The target is the flagellar secretion chaperone FliS from Bacillota.

Target sequence: MAPNNAYAQYRENSVYTAAPEDLMLMLYNGLVKFLMQAQMSICDKRIEKAGECIIKAQDIISEFRYTLDRKYEISCQLDLLYDYMHRRLVEANIKKDEEIVKEILGHAKELRDTWENASKLAKQQQKKSADTQMAK

Starting antibody Fv, numbered sequentially along each chain: VH: QVQLVQSGAEVKKPGASVKVSCKASGYTFRKYLINWVRQAPGQGLEWMGWIMPKFGFTDYAQKVQGRVTMTADTSTSTAYMDLRSLRSDDTAVYYCARSPRYRSRSGLDVWGQGTTVTVSS VL: DIVMTQTPLSLSVTPGQPASISCKSSQSLIDGFGVNALYWYLQKPGQPPQLLIYEGSNRASGVPDRFSGSGSGTDFTLKISRVEAEDVGIYYCMQELFIPLTFGQGTKVEIK

Co-folded model of the target and the binder:
């Protein structure tokens, strides 16, 4: 089972990845896109397209795992979640199971939204720090 | 040797489109970003956007959002920048430049030679 | 957008003398790893820009050790210990913390 606590810690510790914040958001949006396309393709019985989209989603998950800074405990928890998502997508691709894709899409959307909020807060915090230095 | 070679100079009328190519060699194309940066005559550098060739994902600068499309063909190791609805203030030298995707980033470490685009009536 | 402000905008330097260029950002450029996302480029006449300094203080491959970058957060400096004729051109700082990537206005360095 994926560790649900990882989402909450992820929101609080946005800085544990090696990839720039804007590239991470680009990758999360791409993951959501491919999973949505996979779900639609399964529903439409477009089996080759579904498989292609699932594989592309798994490639993005691999990028996330590559970017993790293992010095942080939250990164180890995120790695467990990414591993779970990858393994479930293998099963989804074998069975062409729309419900598994829907589950993983839910996780992907939560990760994207959490990352987007954390990135927005980090940008605001750095701007406030610079403004305080300038005011002095 | 790592190299980015761009297509030749273009002269266009206002309202037309231009597509600049950027062919990469000497490195694994899909492992790096391609950035597009332009420089109007006598002016500084302006980032237009970037593409991640592996997935075709892009981000564009707001000033050109809606007028630009960046693409990449990994089978030919070539990136493209298509700028539409050209205006006279789009007259510039257009550069492609690669950058790493991950931390320990060397920035825009390899640049193409530039493509001059002139927009005049 | 992060605004990058360079001073001076122009330098006229006697060969062999030092030069110093300041770059200030409107926000801290320290990323989540404690690294400054700050870069210096030289654009020689008729050429594309070339990377000099990455991540605030690291010289790019092939860049002479007379070039050095320093600073952190919002204030950065590029120093040339002894300016040579081949150093003529326009120097730009750039940030890669957040898109859009933004450059300073440029500093033109000339030989007297």
């Amino acid at each position: 089972m994926a560790p649900n606590n990882a989402y909450a810690q992820y929101r609080e510790n946005s800085v544990y990845t090696a990839a720039p914040e804007d590239l991470m958001l680009m990758l999360y949006n791409g993951l959501v896109k491919f999973l949505m396309q996979a779900q639609m393709s399964i529903c439409d019985k477009r089996i080759e397209k579904a498989g292609e989209c699932i594989i592309k989603a798994q490639d993005i998950i691999s990028e996330f795992r590559y970017t993790l800074d293992r010095k942080y405990e939250i990164s180890c928890q995120l790695d467990l979640l990414y591993d779970y998502m990858h393994r479930r997508l293998v099963e989804a691709n074998i069975k062409k199971d729309e419900e598994i894709v829907k589950e993983i899409l839910g996780h992907a959307k939560e990760l994207r939204d959490t990352w987007e909020n954390a990135s927005k807060l980090a940008k605001q915090q750095q701007k406030k720090s610079a403004d305080t230095q300038m005011a002095k | 040797q790592v190299q980015l070679v761009q297509s030749g100079a273009e002269v266009k009328k206002p309202g037309a489109s231009v597509k600049v190519s950027c062919k990469a060699s000497g490195y694994t194309f899909r492992k790096y970003l391609i950035n597009w940066v332009r420089q109007a005559p006598g002016q500084g550098l302006e980032w237009m956007g970037w593409i991640m060739p592996k997935f075709g994902f892009t981000d564009y600068a707001q000033k050109v959002q809606g007028r630009v499309t960046m693409t990449a063909d990994t089978s030919t190791s070539t990136a493209y920048m298509d700028l539409r609805s050209l205006r006279s203030d789009d007259t510039a030298v257009y550069y492609c430049a690669r950058s790493p995707r991950y931390r320990s980033r060397s920035g825009l470490d390899v640049w193409g030679q530039g493509t001059t685009v002139t927009v005049s009536s | 957008d992060i605004v990058m402000t360079q001073t001076p905008l122009s330098l006229s330097v006697t060969p062999g003398q030092p030069a110093s260029i300041s770059c200030k950002s409107s926000q801290s450029l320290i990323d989540g790893f404690g690294v400054n996302a700050l870069y210096w480029y030289l654009q020689k006449p008729g050429q594309p820009p070339q990377l000099l300094i990455y991540e605030g203080s690291n010289r790019a491959s092939g860049v002479p050790d007379r070039f050095s970058g320093s600073g952190s957060g919002t204030d950065f400096t590029l120093k040339i210990s002894r300016v040579e004729a081949e150093d003529v051109g326009i120097y730009y700082c750039m940030q890669e913390l957040f898109i859009p990537l933004t450059f300073g206005q440029g500093t033109k360095v000339e030989i007297k």

Every effect reported here rests on a computed assessment of a predicted interface, so neither structures nor outcomes are measured.

In round 1, after F to Q at VL position 98, the binder is predicted to bind much as before. VL F98 rests against target K123, whereas glutamine only grazes target D22 and K123. The phenyl ring's contact seems to contribute little, and the starting design remains the parent sequence.

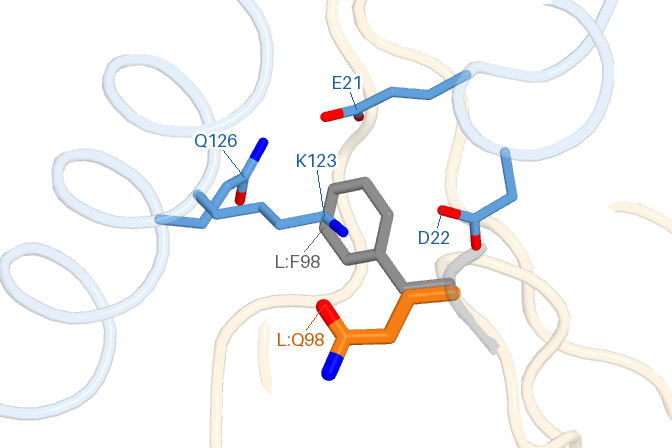
F to Q at VL position 98, with the old side chain gray, the new one orange and target E21, D22, K123 and Q126 blue. Dashes in these pictures mark polar contacts in a single prediction; only those that persist from model to model count as bonds in the text.

Carrying G to L at VL position 32, the round 2 variant is expected to bind no differently from the parent sequence. Glycine scarcely reaches target V15, while leucine lies against both V15 and E21. There appears to be room for a side chain but little reward for adding this one, and glycine stays.

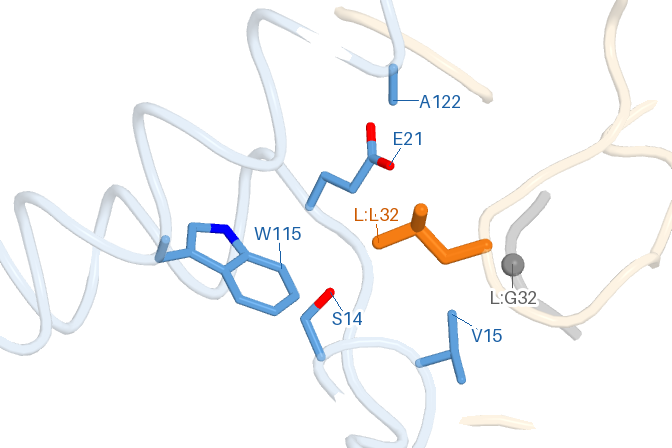
G to L at VL position 32, near target S14, V15 and E21.

In round 3, I to H at VL position 99 is predicted to harm binding. VL I99 sits against target D22 and hydrogen bonds to it through its own backbone. The variant cannot be placed reliably on the target, so its contacts offer no explanation. Isoleucine is retained.

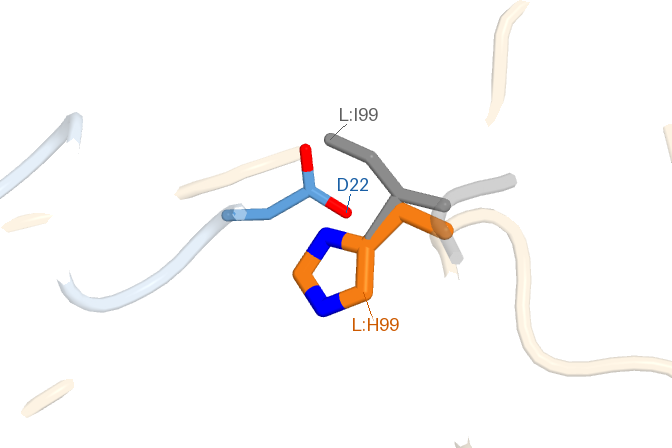
I to H at VL position 99, with target D22.

The computed outcome of round 4, M to Y at VH position 52, is a gain in binding. Methionine touches target M26 and L27. Tyrosine keeps the L27 contact and reaches target E63, with which it forms a hydrogen bond. A ring tipped with a hydroxyl plausibly suits this boundary between hydrophobic and acidic surface, enough to offset the lost contacts of VH L33 with target L23 and VH D59 with target M26. This variant becomes the parent sequence.

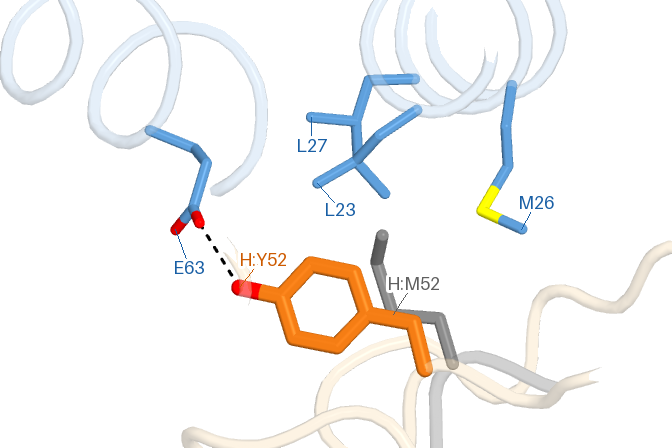
M to Y at VH position 52, among target L23, M26, L27 and E63.

With L to H at VL position 97 in round 5, the modelled interaction keeps about the strength of the parent sequence. Leucine only brushes target D22 and Q126, while histidine lies against Q126 and hydrogen bonds to it. The new bond may merely replace bonds to water, and the substitution is not kept.

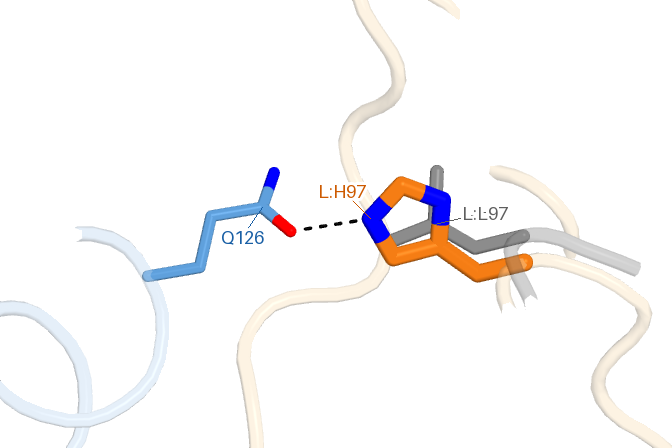
L to H at VL position 97, beside target Q126.

In round 6, after Y to G at VH position 102, the binder is predicted to bind far more loosely. This CDR-H3 tyrosine spans target loop residues A18 and A19 and helical residues Y66 and T67. Glycine leaves only faint contact with the two alanines. Losing the ring probably empties the space between loop and helix, and may also make CDR-H3 more flexible. Tyrosine stays.

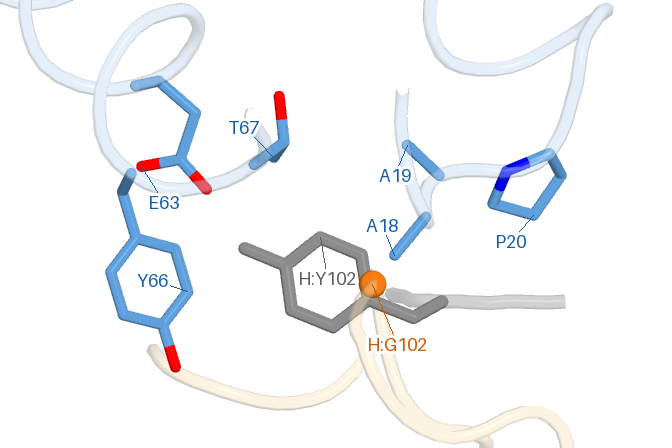
Y to G at VH position 102, with target A18, A19, Y66 and T67.

Carrying R to V at VH position 103 and I to Y at VL position 99, the round 7 variant is expected to be a much weaker binder than the parent sequence. Before the change, VH R103 only skims target A18 and P20, while VL I99 holds its backbone hydrogen bond and packing with target D22. No dependable bound arrangement emerges for the variant, and this round alone cannot divide the loss between the substitutions. Both are dropped.

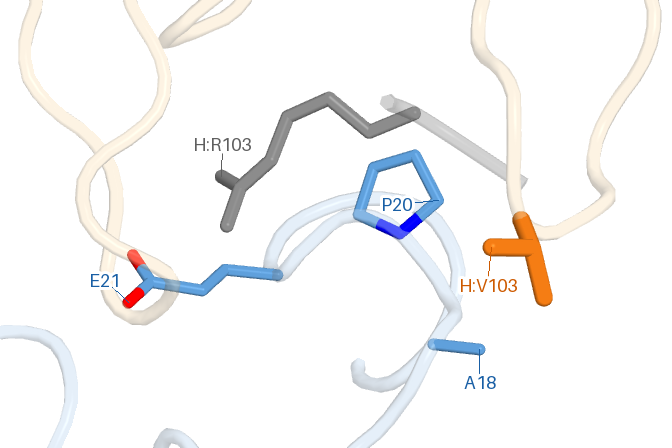
R to V at VH position 103, with the variant laid onto the earlier design's pose, near target A18, P20 and E21.

In round 8, Q to E at VL position 27 together with F to Y at VL position 98 is predicted to benefit binding. VL Q27 contacts target K127 and A130. Glutamate keeps only K127, a complementary charge, although no salt bridge appears. At VL position 98, the ring still meets target K123, and packing against target E21 gives way to a hydrogen bond, which tyrosine's hydroxyl can supply. Elsewhere, VL S28 gains a backbone-to-backbone hydrogen bond with target Q126, while VH W50 and Y52 reach target D22 and L23, respectively. Neither substitution can be credited alone, and both enter the parent sequence.

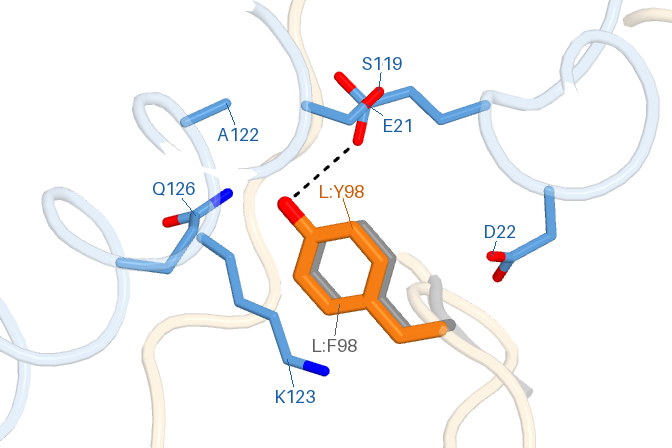
F to Y at VL position 98, among target E21, D22, K123 and Q126.

Round 9 combines R to Y at VH position 101 with R to H at VH position 103, and the computed outcome is a large loss of binding. VH R101 forms a salt bridge with target E63, and VH R103 lies against target A18, pairing with it backbone to backbone. Removing the salt bridge is a plausible cause, but the variant's placement is uncertain and neither substitution is tested alone. Both arginines stay.

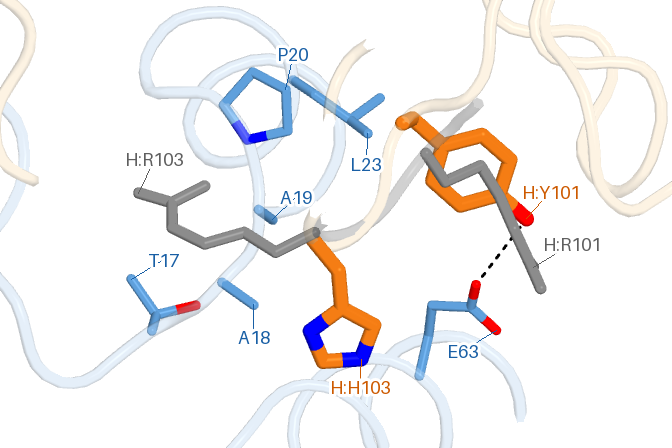
R to Y at VH position 101 and R to H at VH position 103, with target A18, P20 and E63.

With I to Y at VL position 99 alone in round 10, the modelled interaction loses much strength against the parent sequence. Tyrosine touches target P20, giving up isoleucine's packing and backbone hydrogen bond with target D22. The disturbance spreads: VH Y52 loses target L27, VH F57 loses target G30 and F34, and VH D59 approaches the like-charged target D22. A new salt bridge from VH K54 to target D59 and contact between VH W50 and target L23 evidently do not compensate. Together with round 3, this suggests that a ring fits poorly here, which could also suffice to explain round 7. The substitution is rejected.

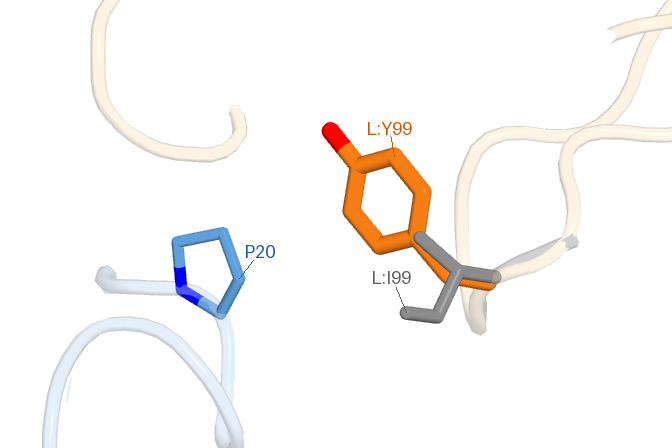
I to Y at VL position 99, with the old binder laid onto the new pose, beside target P20.

In round 11, after F to L at VH position 57, the binder is predicted to bind far more tightly. Phenylalanine contacts target M26, L27, G30, F34 and I60, and leucine keeps all but I60. The smaller, branched side chain may settle more easily against the helix at target G30, though the local contacts do not explain so large a gain. Farther away, VL S28 trades one hydrogen bond to target Q126 for another made by its backbone and reaches target S129, while VL Y98 gains packing with target E21. The variant becomes the parent sequence.

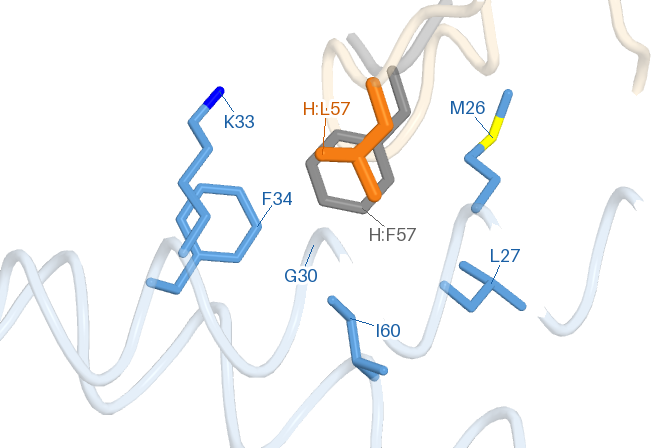
F to L at VH position 57, among target M26, L27, G30, F34 and I60.

Carrying Y to D at VL position 98, the round 12 variant is expected to be a far weaker binder than the parent sequence. Tyrosine rests against target E21, K123 and Q126. Aspartate forms a salt bridge with K123 but brings its negative charge close to target E21 and D22, and VL S28 loses its hold on target Q126. Since neutral glutamine is tolerated here in round 1, repulsion seems a likelier cause than loss of the ring alone. Tyrosine is retained.

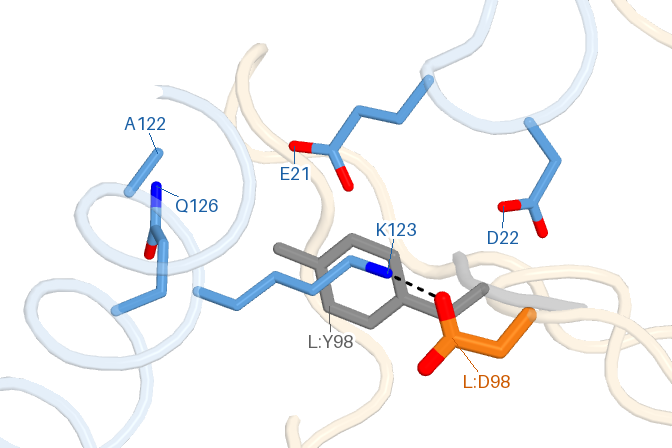
Y to D at VL position 98, with target E21, D22, K123 and Q126.

In round 13, Y to T at VH position 102 is predicted to harm binding. Threonine keeps contact with target A18 but gives up A19, Y66, T67 and the hydrogen bond to E63. VH R101 gains packing against target E63 and Y66, perhaps a partial compensation. Threonine appears too short to link loop and helix, and it is not kept.

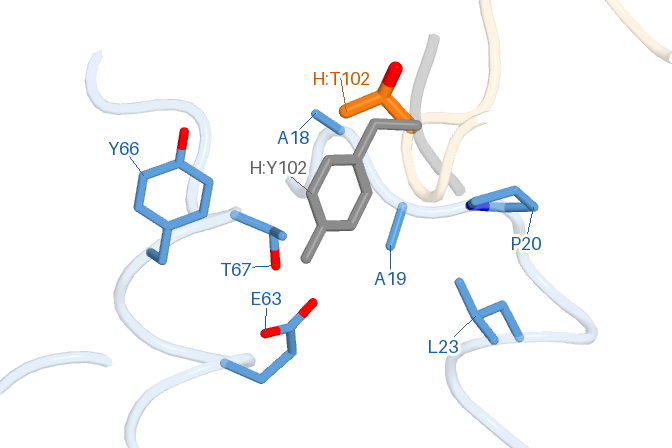
Y to T at VH position 102, near target A18, A19, E63, Y66 and T67.

Round 14 pairs Y to V at VH position 102 with S to Q at VL position 28, and the computed outcome is a loss of binding. Valine only grazes the surface that tyrosine covers and cannot replace its hydrogen bond to target E63, which also loses its salt bridge with VH K54. VL Q28 keeps serine's contacts with target Q126 and S129, apart from one hydrogen bond to Q126. Rounds 6 and 13 cast suspicion on the missing tyrosine, but the two effects are not separated. Neither substitution is carried forward.

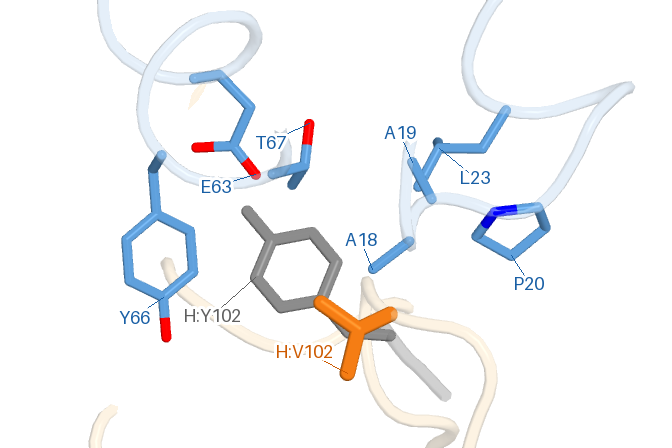
Y to V at VH position 102, with target A18, A19, P20, E63, Y66 and T67.

The best design is the round 11 variant, which differs from the start by VH Y52 and L57 and VL E27 and Y98. It is predicted to bind far better than the start, and its interface is modelled with confidence.

Final sequence: VH: QVQLVQSGAEVKKPGASVKVSCKASGYTFRKYLINWVRQAPGQGLEWMGWIYPKFGLTDYAQKVQGRVTMTADTSTSTAYMDLRSLRSDDTAVYYCARSPRYRSRSGLDVWGQGTTVTVSS VL: DIVMTQTPLSLSVTPGQPASISCKSSESLIDGFGVNALYWYLQKPGQPPQLLIYEGSNRASGVPDRFSGSGSGTDFTLKISRVEAEDVGIYYCMQELYIPLTFGQGTKVEIK

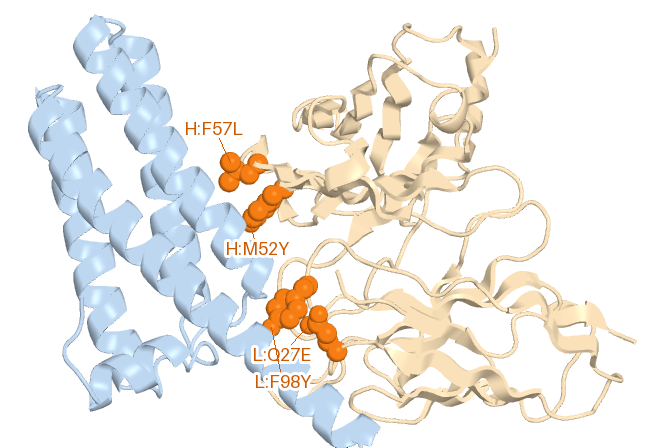
The whole final complex, with the target pale blue, the binder pale orange and side chains that differ from the start as orange spheres.

Against FliS, the predictions favor a binder that covers the hydrophobic patch around target M26, L27 and F34 while surrounding target E63 with polar partners. In VH, this means leucine over phenylalanine at 57, tyrosine at 52, the positive charges of K54 and R101, and tyrosine at 102 to span the target's loop and helix. In VL, they favor isoleucine at 99, with its backbone bonded to target D22, and an uncharged residue at 98, with Y98 and E27 favored as a pair. VL S28 adds backbone hydrogen bonds to target Q126, whereas the extra contacts tried at VL positions 32 and 97 bring no clear benefit. The predictions disfavor small residues at VH position 102, histidine or tyrosine at VL position 99, negative charge at VL position 98, and the joint replacement of VH R101 and R103 with aromatic residues.